# Mutational analysis of a nanobody designed against bacterial cytidine deaminase

The target is a bacterial cytidine deaminase, an enzyme that converts cytidine to uridine. The site addressed by the binder, a nanobody (VHH), combines a helical face with neighboring strands and a short loop.

Target sequence: MSSNGGTTSPGDEDLVRIASLTRQRAYAPYSQYRVGAAIRTRRGKVTAGANVENASYGLTVCAERNAVFQAVNAGEKGFEVIAVVADDLPRPCGACLQVLTEFCEPELRVILASAAGAREVARLADLLPRPFKLEQRD

Starting binder sequence: QVQLVETGGGLVQPGGSLRLSCTASGFTESSSLETWYRQAPGKQRELVAVIWTGMGTANYTDSVRGRFTISRDNTKNMVYLQMNSLKPEDTAVYYCNVDIEESWGQGTQVTVSS

All structures and outcomes here are computed predictions, and none has been confirmed by experiment. Residues are numbered sequentially along each chain, without an antibody numbering scheme. Each variant is compared with its parent, the best design up to that point.

## 1. W52F

Binder Trp52, in CDR2, rests against target Ile18 on the helix and Val46, Thr47 and Ala48 on a strand. Replacing it with phenylalanine is predicted to strengthen binding greatly, and the variant becomes the parent.

Phe52 keeps the strand contacts. Binder Asn59 trades a hydrogen bond to the target Leu21 backbone for one to Arg25, and the binder Tyr60 backbone gains a bond to target Gln24. The smaller ring may let this stretch of the binder settle better against the helix.

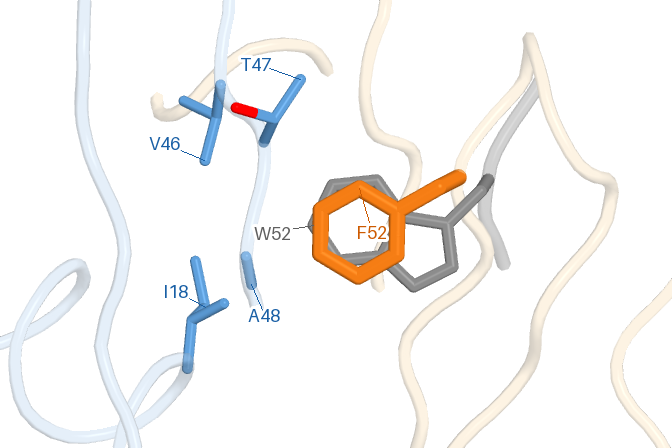
W52F beside target Ile18, Val46, Thr47 and Ala48, with the old side chain in gray, the new one in orange and target residues in blue. Here and below, any dashes link polar atoms that lie close in one sampled model; the text counts only contacts that most of the models share.

## 2. M55T

Binder Met55, also in CDR2, only grazes target Gln70. Threonine here is computed to be favorable and is carried forward with W52F.

Thr55 has equally marginal contact with Gln70, so the contacts do not explain the gain. A shorter, more polar side chain may simply suit the edge of the interface.

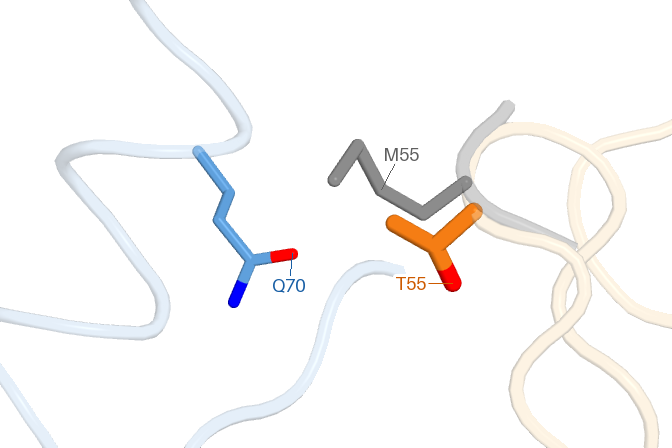
M55T near target Gln70.

## 3. S30V

In CDR1, binder Ser30 hydrogen-bonds through its backbone to target Lys45. Mutation to valine is predicted to leave binding essentially unchanged, and the parent is retained.

Val30 makes the same bond. Because this interaction uses the main chain, the side chain probably matters little.

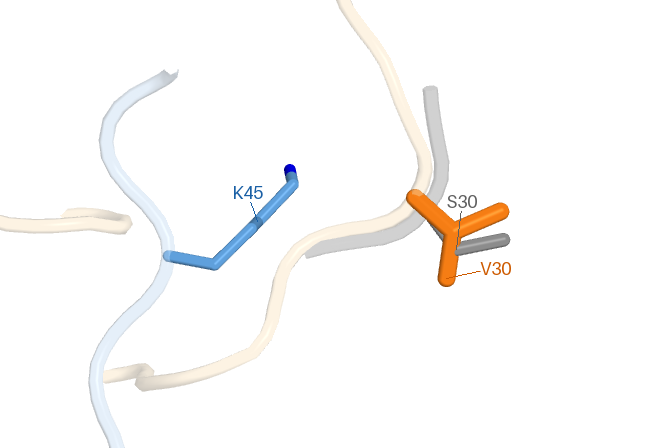
S30V beside target Lys45.

## 4. I100A

Binder Ile100, in CDR3, lies among target Gly11, Asp14, Leu15, Ile18, Arg40 and Val46, and its backbone hydrogen-bonds to Arg40. Truncation to alanine is predicted to destabilize the complex severely, so isoleucine stays.

Ala100 touches target Arg40 and Gly44, forming a backbone bond with the latter, but no longer reaches the helix. The backbone bonds from binder positions 99 and 100 to Arg40 both disappear. Isoleucine likely anchors CDR3 by filling the space between helix and strands.

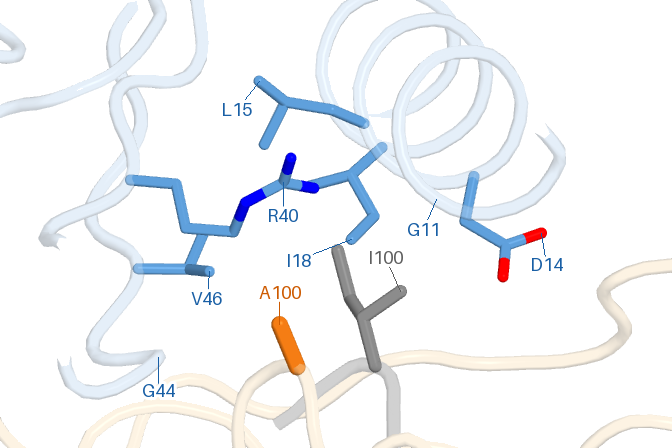
I100A among target Gly11, Asp14, Leu15, Ile18, Arg40, Gly44 and Val46.

## 5. L33R

Binder Leu33, in CDR1, contacts the nonpolar side chains of target Ile18 and Val46. Introducing arginine is expected to hurt substantially, and the mutation is dropped.

The prediction yields no reliable placement, so new contacts cannot be described. A long, charged side chain is plausibly hard to accommodate on this hydrophobic patch.

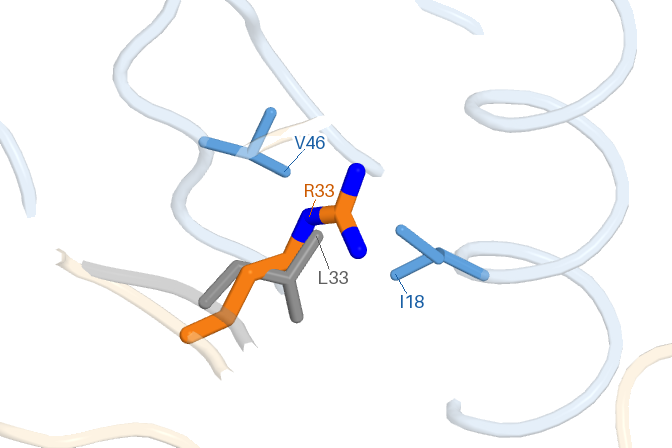
L33R with target Ile18 and Val46.

## 6. F52W

In the current parent, binder Phe52 touches target Ile18, Thr47 and Ala48. Restoring tryptophan, now alongside binder Thr55, is predicted to weaken binding, and phenylalanine is kept.

Trp52 adds contact with target Val46, and binder Asn59 regains its bond to the target Leu21 backbone. However, binder Ser32 loses its packing against target Lys45, and binder Tyr60 its bond to target Gln24. As in the first variant, the larger ring appears to cost interactions elsewhere.

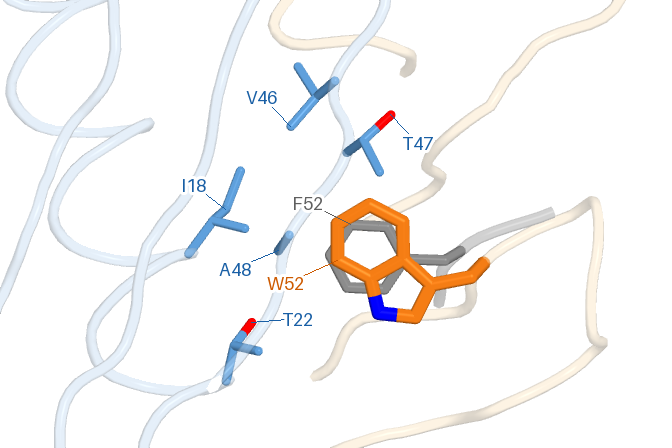
F52W with target Ile18, Thr22, Val46, Thr47 and Ala48.

## 7. S32G/F52P

Binder Ser32, in CDR1, lies against target Lys45 and hydrogen-bonds to the Val46 backbone, while binder Phe52 spans target Ile18, Thr47 and Ala48. Changing them to glycine and proline is computed to be strongly unfavorable, and neither is adopted.

Gly32 only brushes Lys45 and Val46, and Pro52 has no persistent target contact. Despite some new contacts from binder Asn59 and Asp99, the salt bridge from binder Glu29 to Lys45 is lost, as are hydrogen bonds to target Asp14 and Gln24. Removal of the hydroxyl and of the aromatic ring may both contribute, but their shares cannot be separated.

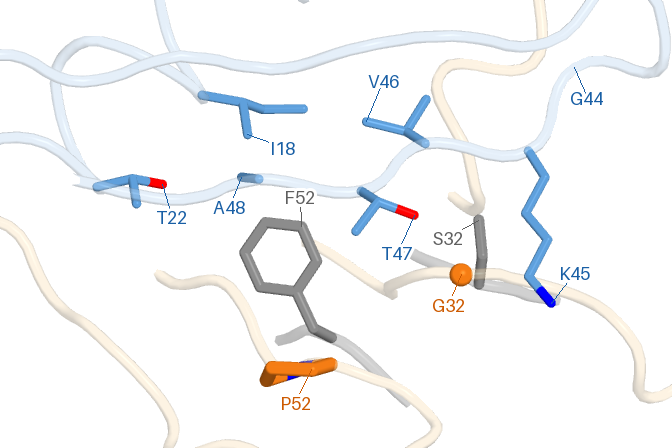
S32G/F52P with target Ile18, Thr22 and Gly44 through Ala48.

## 8. S31F

Binder Ser31, in CDR1, makes only glancing contact with target Lys45. Phenylalanine in its place is computed to be roughly neutral, leaving the parent as it is.

Phe31 also scarcely reaches Lys45, although binder Asp99 picks up contact with target Gly44. The added ring probably finds no surface to cover.

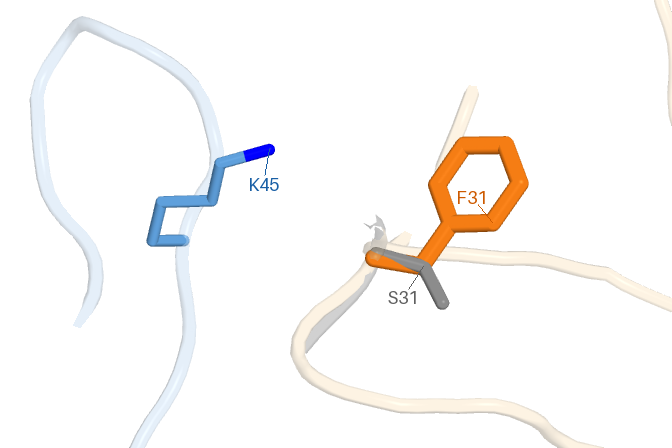
S31F near target Lys45.

## 9. S32N/F52D

This variant puts asparagine at binder Ser32, which engages target Lys45 and Val46, and aspartate at binder Phe52, which meets target Ile18, Thr47 and Ala48. The pair is predicted to destabilize the complex and is not carried forward.

Asn32 still touches Lys45 but bonds to target Glu76 in place of the Val46 backbone, and Asp52 merely skims target Gln70. Binder Asp99 exchanges its bond to target Arg40 for one to Val46, while binder Ala58 and Asn59 lose their bonds to target Arg25. Either the altered hydrogen bonding or the missing ring could underlie the result.

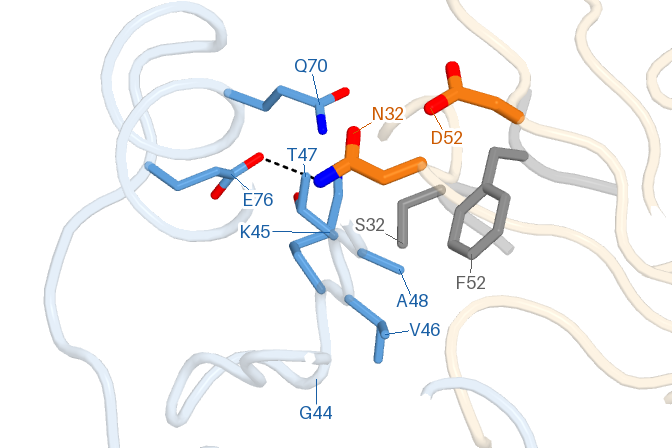
S32N/F52D with target Gly44 through Ala48, Gln70 and Glu76.

## 10. I100V

Valine removes a single carbon from binder Ile100, which bridges the target helix and the strand residues Arg40 and Val46. The mutation is predicted to weaken binding sharply, so the parent stands.

Val100 touches only target Asp14, and both CDR3 backbone bonds to Arg40 are again lost. Together with I100A, this suggests that hydrophobicity is insufficient unless the side chain is also long enough to fill the pocket.

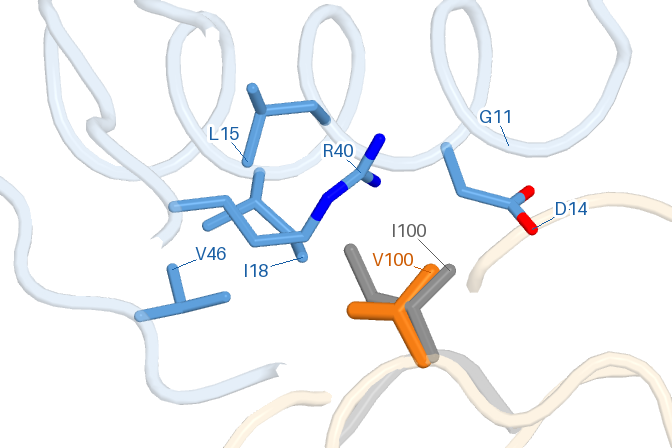
I100V among target Gly11, Asp14, Leu15, Ile18, Arg40 and Val46.

## 11. F52Y

Tyrosine adds a hydroxyl to binder Phe52, whose ring sits against target Ile18, Thr47 and Ala48. The addition is expected to hurt and is discarded.

Tyr52 leaves those partners to contact target Thr22 and Arg25, hydrogen-bonding to Thr22. Binder Thr57 replaces Asn59 in bonding to Arg25, while binder Glu29 loses its salt bridge to target Lys45 and binder Tyr60 its bond to target Gln24. The hydroxyl's need for a polar partner may draw the ring out of its nonpolar seat.

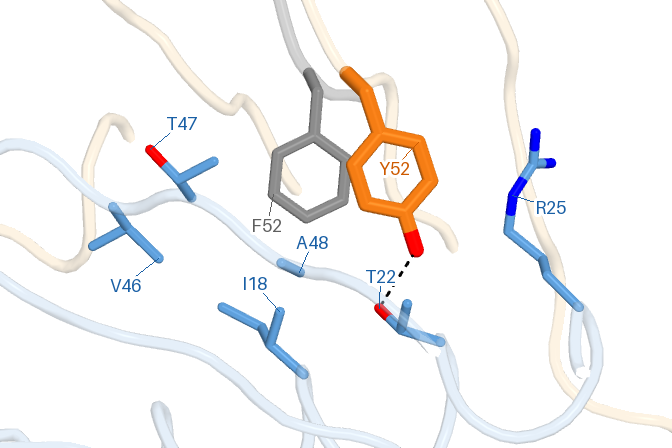
F52Y with target Ile18, Thr22, Arg25 and Val46 through Ala48.

## 12. S32N

Binder Ser32, which contacts target Lys45 and bonds to the Val46 backbone, now becomes asparagine on its own. This is computed to be highly unfavorable, and serine remains.

Asn32 keeps the Lys45 contact and again bonds to target Glu76. Binder Phe52 loses contact with target Ile18, and target Arg40 loses its bond with binder Asp99 and its packing with binder Ile100. The longer side chain probably cannot fit against the strand as serine does. The penalty exceeds that of S32N/F52D, suggesting that the two positions influence each other and that the earlier loss cannot be assigned to Asp52.

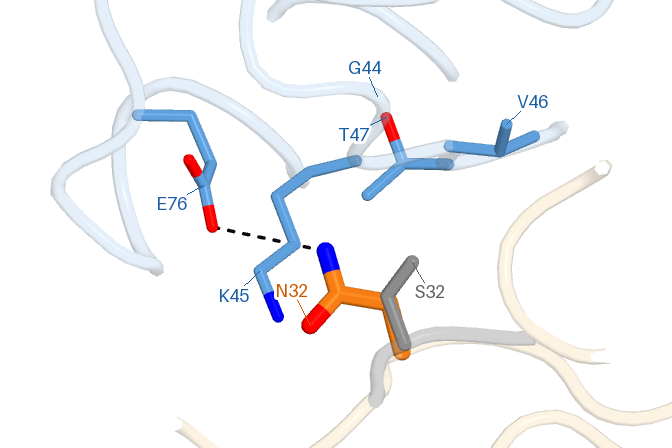
S32N with target Gly44 through Thr47 and Glu76.

## 13. S30A/L33A

Alanine replaces both binder Ser30, whose backbone bonds to target Lys45, and binder Leu33, which touches target Ile18 and Val46. The combination is predicted to stabilize the complex, and both mutations join W52F/M55T in the new parent.

Ala30 preserves the backbone bond, and Ala33 contacts Val46 alone. Binder Asn59 gains a hydrogen bond to target Thr22, while binder Phe52 loses contact with target Thr47. Since S30V has little effect, reduced crowding at position 33 is a plausible explanation, but neither alanine is tested separately.

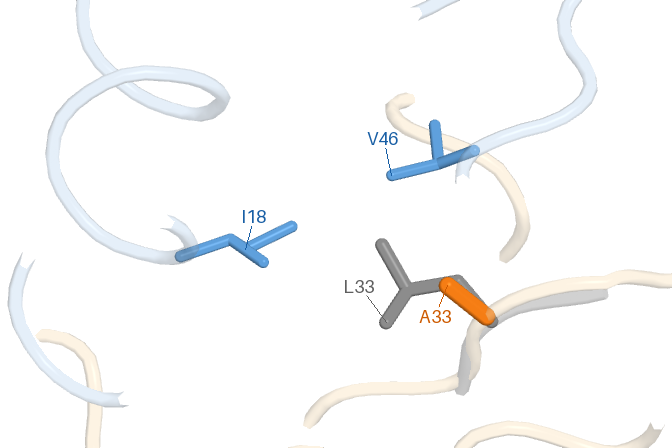
L33A beside target Ile18 and Val46.

## 14. A30E

Binder Ala30, bonded through its backbone to target Lys45, is changed to glutamate. The mutation is expected to make no appreciable difference, and alanine is retained.

Glu30 keeps the bond but forms no salt bridge with the lysine. An opposite charge nearby seems to add little when the side chains do not meet.

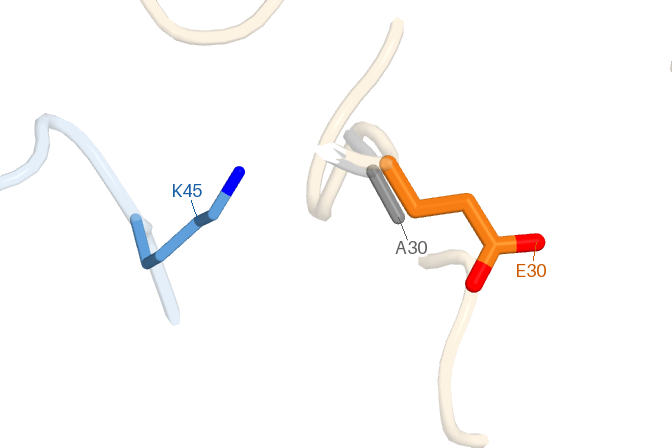
A30E beside target Lys45.

## 15. S32G/D99N

Binder Ser32 engages target Lys45 and Val46. Binder Asp99, in CDR3, forms a salt bridge with the same lysine, touches target Gly44 and bonds through its backbone to target Arg40. Substituting glycine and asparagine, respectively, is predicted to weaken binding, so the parent is kept.

Gly32 hardly reaches the strand. Asn99 retains the Arg40 and Gly44 interactions, lies against Lys45 and bonds to the Val46 backbone, but cannot form a salt bridge. Binder Glu29 and Ala30 also lose their hold on Lys45. Disruption around this lysine likely explains the loss, though either mutation could be responsible.

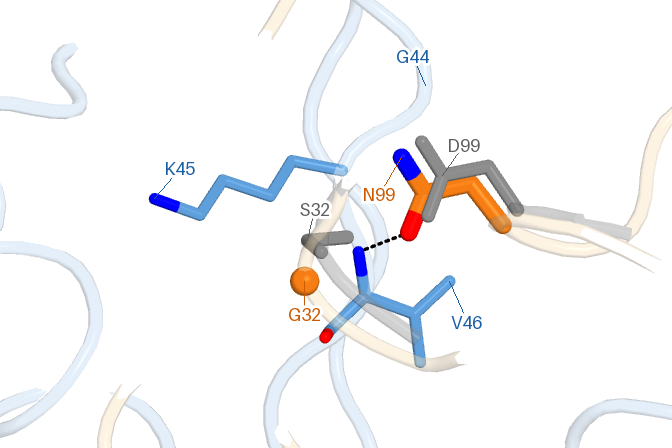
S32G/D99N with target Gly44, Lys45 and Val46.

## Final design and target preferences

The best design is variant 13, which carries S30A/L33A/W52F/M55T. Together these mutations are predicted to strengthen binding greatly over the starting design, and the interface is modelled with confidence.

Final binder sequence: QVQLVETGGGLVQPGGSLRLSCTASGFTEASSAETWYRQAPGKQRELVAVIFTGTGTANYTDSVRGRFTISRDNTKNMVYLQMNSLKPEDTAVYYCNVDIEESWGQGTQVTVSS

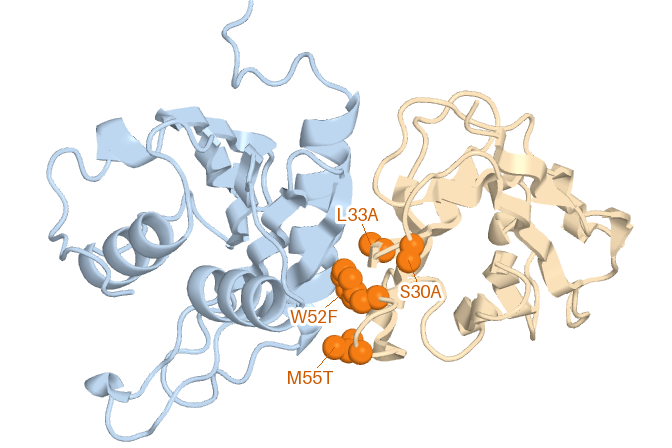
The final complex, with the target in pale blue, the binder in pale orange and side chains that differ from the start as orange spheres.

The predictions favor closely fitted nonpolar side chains around target Ile18 and Val46. At binder position 100 they favor isoleucine, with even valine falling far short. At position 52, phenylalanine is preferred to the larger tryptophan and the more polar tyrosine. Position 33 accommodates alanine or leucine, and position 32 favors serine, which is small and able to bond to the target strand's backbone.

Polar interactions surround this core in the model. Binder Glu29 and Asp99 supply negative charges for target Lys45, with Glu29 also pairing with target Arg43. Binder residues 58 to 60 hydrogen-bond to target Thr22, Gln24 and Arg25, and the binder's untested framework residues Tyr37 and Leu47 lie along the helix. At the periphery, binder positions 30 and 31 tolerate the substitutions tried, and threonine is favored over methionine at 55.

The predictions argue most strongly against shortening binder Ile100, placing arginine at 33 or introducing asparagine alone at 32. They also disfavor changes that gain a local hydrogen bond while disturbing the network around target Arg40 and Lys45.